# Binder design against a pyridoxamine 5'-phosphate oxidase family protein

The target was a pyridoxamine 5'-phosphate oxidase family protein from Xanthomonadales.

Target sequence: MSDPDRSEHIRKLAGLIEDVDIAMLTTIGPDGRLVSRPLGTQEVEFDGDLWFATGADSGKVAEIRANPHVNVAYASPSKNVYVSVAGIASIVDDREKIERFWSPAMKIYFPEGKDDPNLRLIRVGAQSAEYWDGPGSAVGKALYLATAAVTGDAGAMSDNERIDLS

Starting minibinder: RKLSRESRKPIIYYFLFEREIKRKSRRSGGSSSSSLAVARLRKQLADFREYLKEYMKKHGITEEEKEAFR

This is the structural model for those sequences.
């Protein structure tokens, strides 16, 4: 049974990222450096997991297998919406999921179609997210960039204060 | 008009793939094995470009609408 507040947060994030076509996935490289690349988003409603297509032989797959901590960033400048998701990635070879997510557009990357042996999915299990949908609080955007959390400091992250900020 | 998310997906993937080929071409230099790998990717892009032309015709998508995603 899901936490009602978690369900509300999931619905909010789903709305914020709904129309964003490209996300930046950041992985930890072999020397500890952060490496990012753009990935096409999937038309799946966000339910706590983010999904991307990738090739099994790609460097990002090797990086995720070595260290699964990732960030997924979304930017929609026209809506003044920005989202940063911290999560745990895994590589999925699940025929049911692949068929569900398959689009003919993906043939450019996977010429053998949905049965292409190189086709894999990345699942990112979201652990936390921070967002800015600044319709009237431009100062809040700058403050978020200067702090460790969206609106608060370490004291604002107490269990009670977090509940109030949600 | 705004294209639906499904309708614009082939355009998004086309430009992402095109950028990746351009990046690989710069990194690989002129080695013959790297040149063959890039040539294969360019053929995949060319084949997809033909698919995209037909897709755009079928769905009434203009070149102006496509270029908005570059």
């Amino acid at each position: 049974m899901s936490d009602p507040d978690r369900s509300e947060h999931i619905r909010k994030l789903a709305g914020l990222i709904e129309d964003v076509d490209i996300a930046m996935l950041t992985t930890i490289g072999p020397d500890g450096r952060l490496v990012s690349r753009p990935l096409g988003t999937q038309e799946v409603e966000f339910d706590g997991d983010l999904w991307f297509a990738t090739g099994a032989d790609s460097g990002k797959v090797a990086e995720i297998r070595a260290n699964p901590h990732v960030n997924v960033a979304y930017a929609s400048p026209s809506k003044n919406v920005y989202v940063s998701v911290a999560g745990i990635a895994s590589i999925v070879d699940d025929r049911e999921k692949i068929e569900r997510f398959w689009s003919p557009a993906m043939k450019i990357y996977f010429p053998e179609g949905k049965d292409d042996p190189n086709l894999r999915l990345i699942r990112v299990g979201a652990q936390s997210a921070e967002y800015w949908d600044g319709p009237g609080s431009a100062v809040g955007k700058a403050l978020y960039l200067a702090t460790a959390a969206v609106t608060g400091d370490a004291g604002a992250m107490s269990d009670n204060e977090r509940i109030d900020l949600s | 008009r705004k294209l639906s998310r499904e309708s614009r997906k082939p355009i998004i993937y086309y430009f992402l793939f095109e950028r990746e080929i351009k990046r690989k071409s710069r990194r690989s230099g002129g080695s013959s094995s790297s040149s063959l790998a890039v040539a294969r990717l360019r053929k995949q892009l060319a084949d997809f470009r033909e698919y995209l032309k037909e897709y755009m015709k079928k769905h009434g998508i203009t070149e102006e609408e496509k270029e908005a995603f570059r």

All structures and binding effects were computed rather than measured, and they may be mistaken.

## Round 1: K9L/K43E

For binding to the target, K9L/K43E was predicted to be very harmful. In the starting design, the first baseline, Lys9 on helix 1 lay against target Ala105, while Lys43 on helix 2 had no lasting contact. The variant could not be placed reliably on the target, so neither mutation could be singled out.

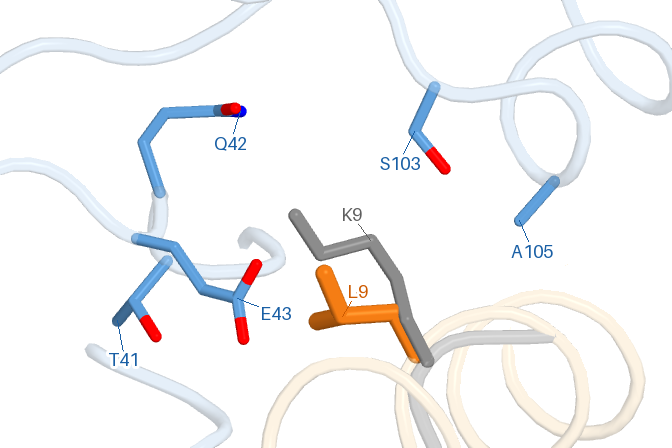
K9L overlaid on the earlier pose near target Thr41 and Ala105, with the old side chain gray, the new one orange and target residues blue. Only one of the repeated predictions is pictured each time, with dashes for its possible hydrogen bonds; the description keeps to bonds found in a majority of the models.

## Round 2: R5K/K9L/Y13N

The binder bearing R5K/K9L/Y13N was expected to engage the target far less tightly than the baseline. Binder Arg5 had hydrogen-bonded to target Thr41 and the backbones of Glu18 and Gln42, and binder Tyr13 had covered target Ala105, Met106 and Tyr109. With these and Lys9 replaced together on helix 1, no dependable binding mode emerged.

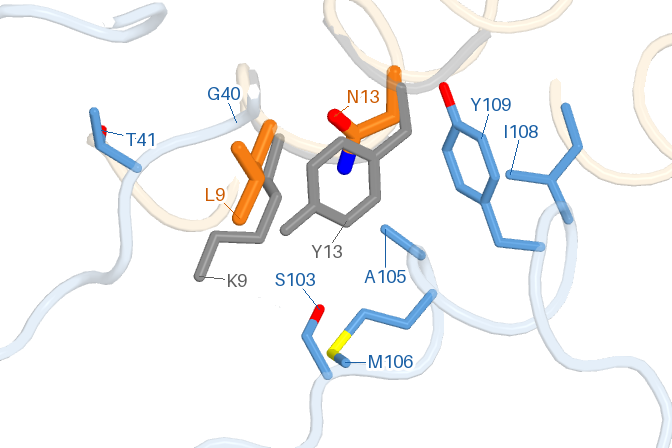
Y13N and K9L overlaid on the earlier pose near target Ala105, Met106 and Tyr109.

## Round 3: P10M/Y13P

Set against the baseline, the P10M/Y13P variant was computed to bind much more weakly. Binder Met10 added contact with target Pro104, but binder Pro13 gave up the ring's packing against target Met106 and Tyr109, despite forming a backbone hydrogen bond to the latter. Proline may also have distorted helix 1, where Arg5 and Lys9 lost contacts.

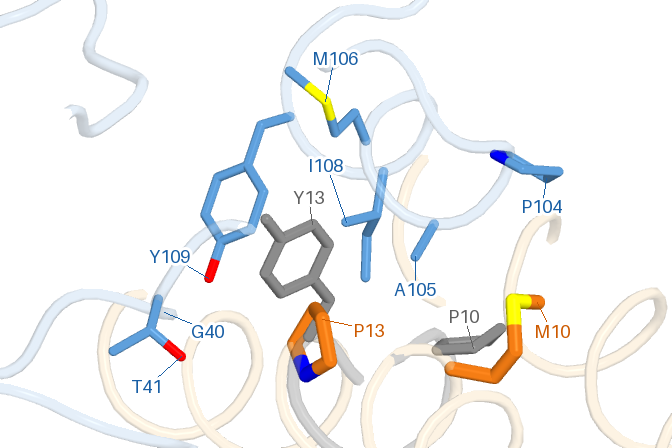
Y13P and P10M beside target Pro104, Ala105, Met106 and Tyr109.

## Round 4: L16E/F48M

L16E/F48M was predicted to leave the binder far less able to bind. Binder Leu16 had rested on target Ile22 and Pro38, and Phe48 of binder helix 2 on target Ala105 and Ile108. The variant's position was uncertain, but a carboxylate facing nonpolar side chains was a plausible cause, as was the lost aromatic ring.

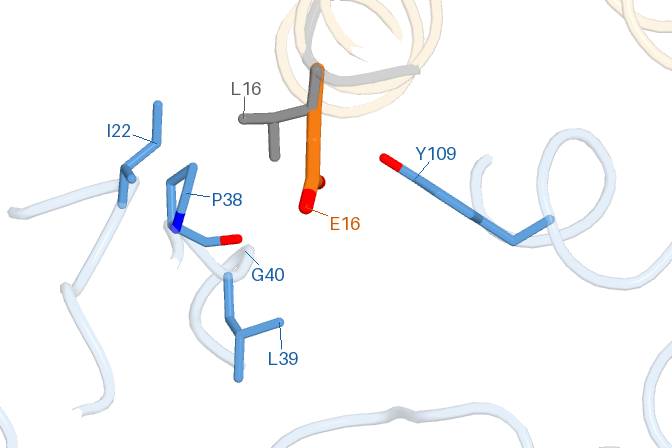
L16E overlaid on the earlier pose near target Ile22 and Pro38.

## Round 5: L16M/F69Y

L16M/F69Y was flagged for a predicted affinity gain and became the baseline. Binder Met16 stayed against target Ile22 and met Leu39 in place of Pro38, suggesting that a flexible nonpolar chain suited this patch. On binder helix 3, Phe69 had only grazed target Asp21 and Tyr69 made no stable contact, so Met16 seemed the likelier contributor.

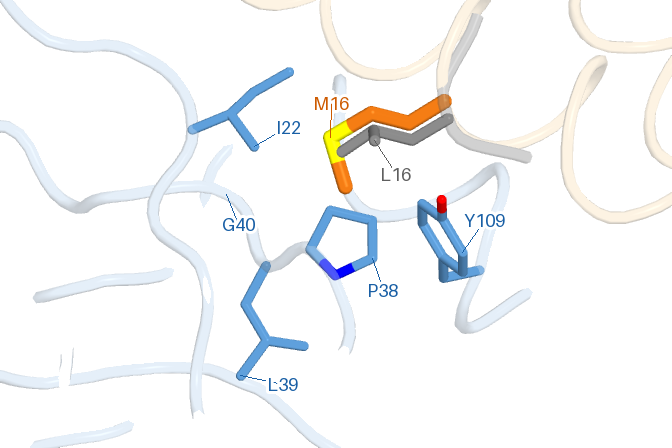
L16M beside target Ile22, Pro38 and Leu39.

## Round 6: P10R/I12L/Y13Q

Put simply, P10R/I12L/Y13Q made the modelled binder stick much less tightly. All three sites were on the contact face of helix 1: Pro10 and Tyr13 had shared target Ala105, and Ile12 had lain against target Asp21 and Ile22. No trustworthy complex resulted, perhaps because too much nonpolar packing was disturbed at once.

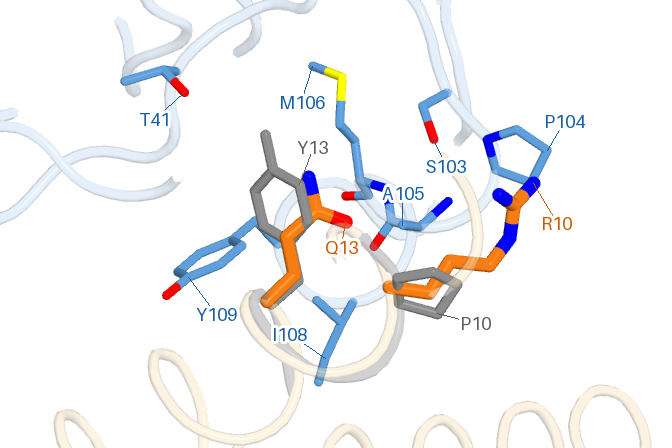
Y13Q and P10R overlaid on the earlier pose near target Pro104, Ala105 and Tyr109.

## Round 7: K2R/S25A/R26A

For predicted binding, K2R/S25A/R26A was largely inconsequential, and the baseline stood. The binder's loop residue 2 lost its salt bridge to target Asp19, while its Arg5 gained a hydrogen bond to the target's Val20 backbone. Binder positions 25 and 26 had no steady partners before or after. The bridge appeared dispensable, or its loss was offset.

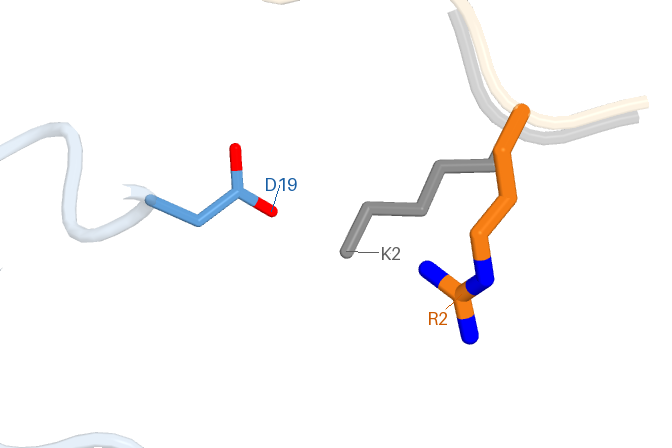
K2R beside target Asp19.

## Round 8: E6V/E20A

The binder bearing E6V/E20A was computed to engage the target far less tightly than the baseline. Its Glu6 and Glu20 had merely brushed target Glu43 and Tyr109, respectively, and their replacements held no contact. The damage may have been indirect: binder Arg5 let go of target Glu18, Thr41 and Glu43, while binder Lys9 took up target Asp21 and Thr41.

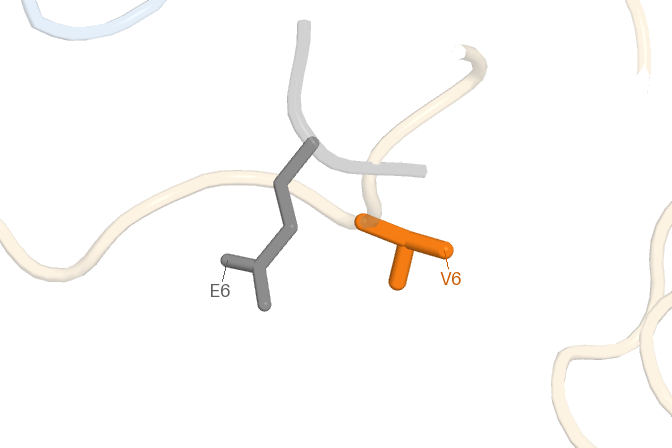
E6V with the old binder overlaid on the new pose and no target residue near enough to draw.

## Round 9: P10M/Y51E

Compared with the baseline, the P10M/Y51E variant was predicted to bind more tightly, and both mutations were kept. Binder Met10 reached target Pro104 as well as Ala105. On binder helix 2, Tyr51 had hardly met target Pro104, whereas Glu51 formed a salt bridge with target Lys107. Broader packing and complementary charge apparently outweighed the losses, which included binder Arg8's bonds to target Asp19.

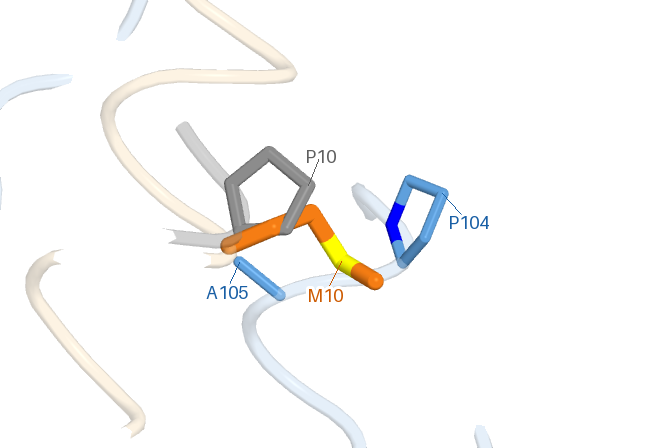
P10M beside target Pro104 and Ala105.

## Round 10: R5E/F48A

R5E/F48A was expected to leave the binder much less able to bind, and no reliable placement was found. Binder Arg5 had bonded to the target backbone at Glu18, Val20 and Gln42 and lain against Glu43, surroundings likely to repel glutamate. Alanine at binder position 48 also removed a ring that had covered target Ala105, Lys107 and Ile108.

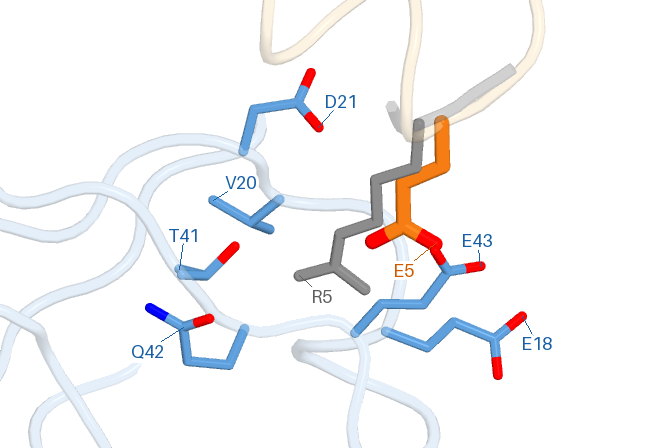
R5E overlaid on the earlier pose near target Glu18, Asp21, Thr41 and Glu43.

## Round 11: K2M/M10Q

K2M/M10Q registered as roughly neutral for predicted affinity and was not kept. Binder Met2 dropped a faint contact with target Asp19, and binder Gln10 retained target Ala105 but not Pro104. A new hydrogen bond from binder Glu6 to the target's Ala105 backbone may have compensated for these and other losses.

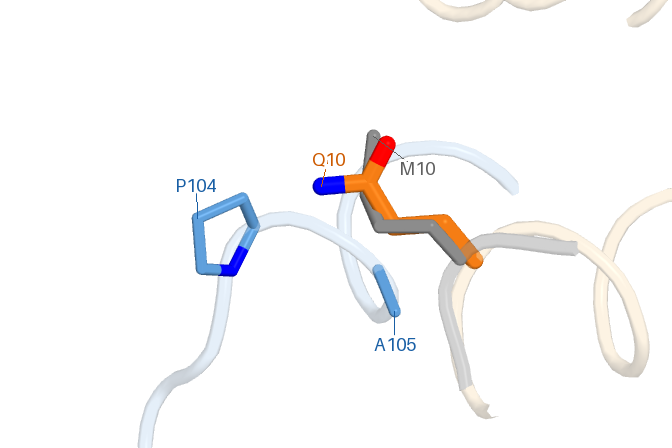
M10Q beside target Pro104 and Ala105.

## Round 12: Y14L/M16V/E51R

In short, Y14L/M16V/E51R made the binder stick less tightly in the prediction. The binder's shorter Val16 scarcely reached target Pro38, where methionine had rested, and its Arg51 put a like charge beside target Lys107 in place of the salt bridge. Either could explain the loss. Binder position 14 remained in marginal contact with target Ile108.

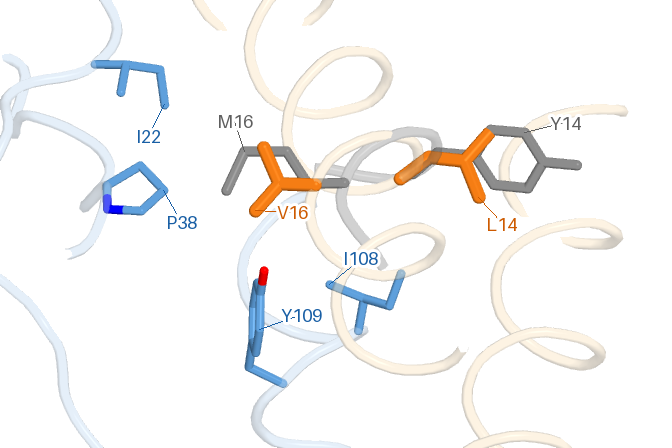
M16V and Y14L beside target Ile22, Pro38, Ile108 and Tyr109.

## Round 13: M16Q/E51Y

For binding to the target, M16Q/E51Y was computed to be harmful. Binder Gln16, similar to methionine in length but polar, only skimmed target Ile22, Pro38 and Tyr109. Restoring binder Tyr51 removed the salt bridge to target Lys107. Both sites had again changed together, so their effects could not be separated.

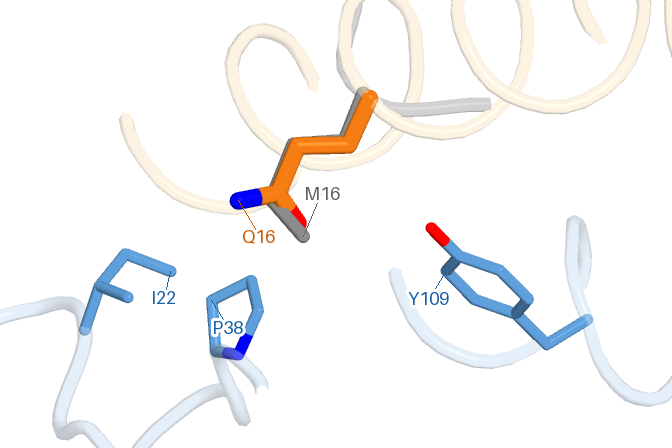
M16Q beside target Ile22, Pro38 and Tyr109.

## Round 14: K2R/R5K/K9M

The binder bearing K2R/R5K/K9M was predicted to engage the target more tightly and became the baseline. Binder Lys5 traded arginine's backbone hydrogen bonds for a salt bridge with target Asp21, while keeping Thr41 and Glu43 as partners. Binder Met9 exchanged a hydrogen bond to the target's Thr41 backbone for packing against Asp21 and Gly40. Binder Arg2 stayed peripheral, so the gain probably came from the new charge pair, the new packing or both.

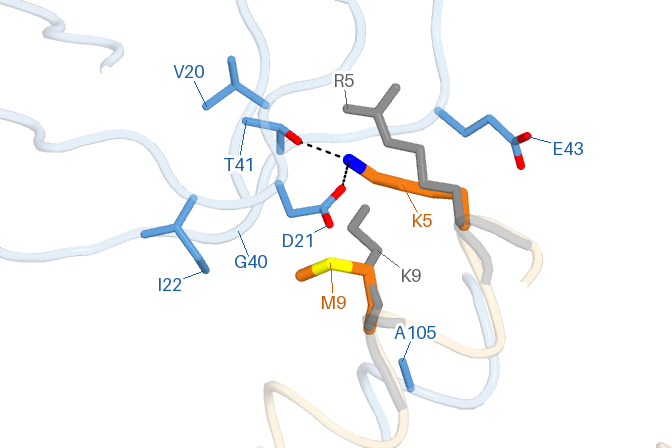
R5K and K9M beside target Asp21, Gly40, Thr41 and Glu43.

## Round 15: Y13N/R19G/A68E

The Y13N/R19G/A68E variant and the baseline were computed to bind about equally, and the baseline stayed. Binder Asn13 lost tyrosine's packing against target Gly40, Ala105 and Met106, but still met Tyr109 and hydrogen-bonded to the Ala105 backbone, perhaps a fair exchange. Binder positions 19 and 68 held no contact. This suggested that Y13N alone need not explain round 2.

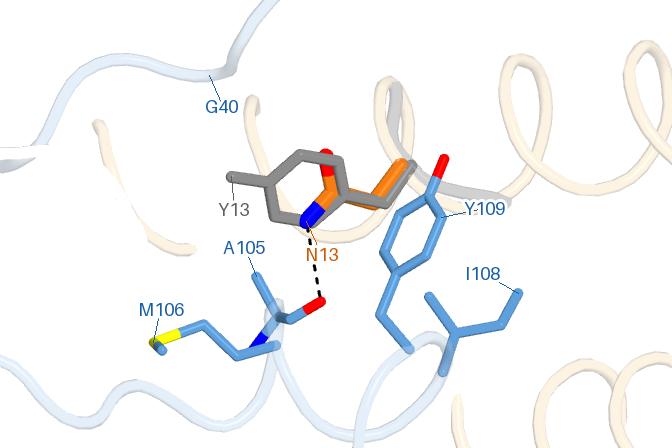
Y13N beside target Gly40, Ala105, Met106 and Tyr109.

## Round 16: S25A/H59N

S25A/H59N was expected to leave the binder about as able to bind as before, and it was not adopted. Neither site, on binder helices 1 and 2, engaged the target in either form. Binder Glu20 settled against target Tyr109 without evident benefit.

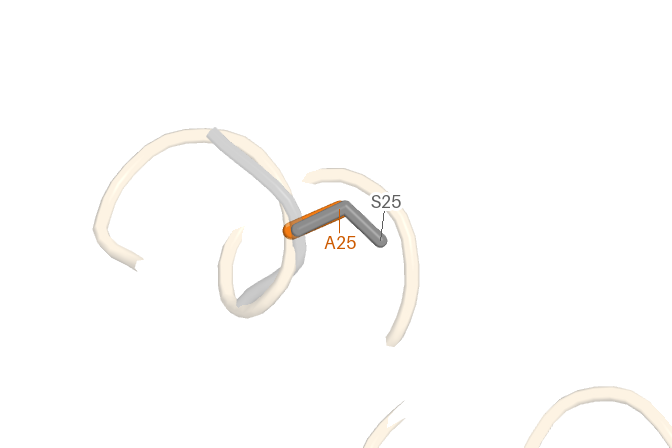
S25A, with no target residue near enough to draw.

## Round 17: K5Q/E6L/F17M

K5Q/E6L/F17M was flagged for a large predicted loss of affinity. Glutamine removed the charge with which binder Lys5 had paired with target Asp21. Binder Glu6 had leaned on target Pro104, and binder Phe17 on target Ile108 and Tyr109. With no credible complex for the variant, the lost charge and lost ring remained only plausible causes.

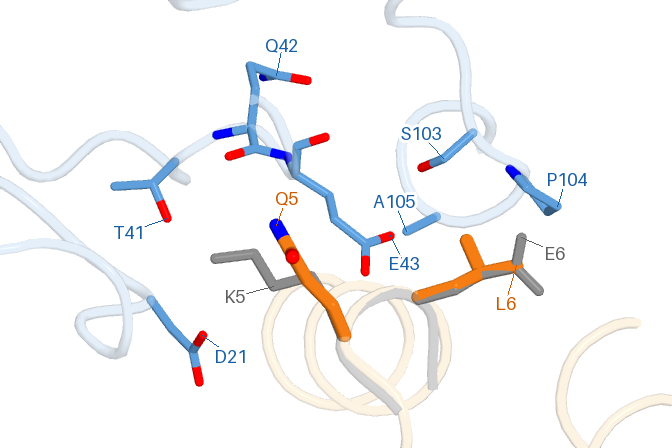
K5Q and E6L overlaid on the earlier pose near target Asp21, Glu43 and Pro104.

## Round 18: K5F/Y14M/E51Q

Put simply, K5F/Y14M/E51Q made the modelled binder stick far less tightly. Binder Phe5 still lay against target Glu43 but could not bond to Asp21 or Thr41. The binder's neutral Gln51 only grazed target Lys107, and its Met14 lost a slight contact with target Ile108. Removing charge pairs from both helices probably did most of the harm.

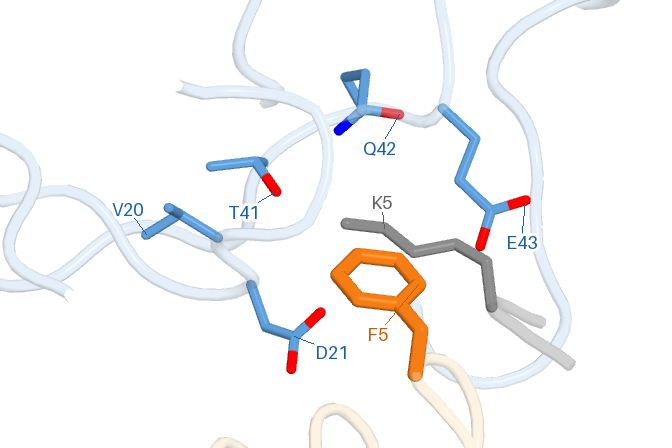
K5F beside target Asp21, Thr41 and Glu43.

## The final design and what the target favored

The best design came from round 14 and was predicted to bind far better than the start. It carried K2R/R5K/K9M/P10M/L16M/Y51E/F69Y.

Final sequence: RRLSKESRMMIIYYFMFEREIKRKSRRSGGSSSSSLAVARLRKQLADFREELKEYMKKHGITEEEKEAYR

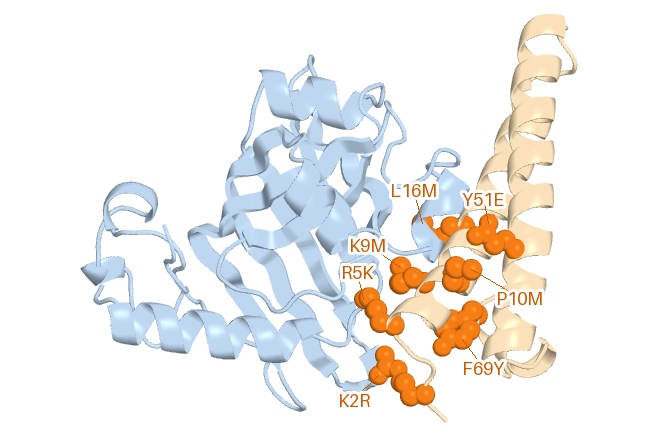
The final complex, with the target pale blue, the binder pale orange and side chains that differ from the start as orange spheres.

Because mutations always came in groups, preferences at single positions were inferences. The predictions favored a mostly nonpolar contact face flanked by complementary charges: a positive side chain at binder position 5, where lysine joined Arg8 in pairing with target Asp21, and glutamate at binder position 51, opposite target Lys107.

Between these charges they favored methionine at binder position 9 against target Asp21 and Gly40, at 10 against Pro104 and Ala105, and at 16 against Ile22 and Pro38. Binder Ile12 also covered target Ile22, the binder's aromatic Tyr13, Phe17 and Phe48 lined the target stretch from Ala105 to Tyr109, and binder Gln44 bonded to the target's Ile108 backbone.

Binder position 13 tolerated asparagine in one setting, and positions 2 and 25 seemed permissive. The predictions argued against neutral or acidic residues at binder position 5, proline at 13, short or polar side chains at 16, removal of the rings at 17 and 48, and loss or reversal of the negative charge at 51.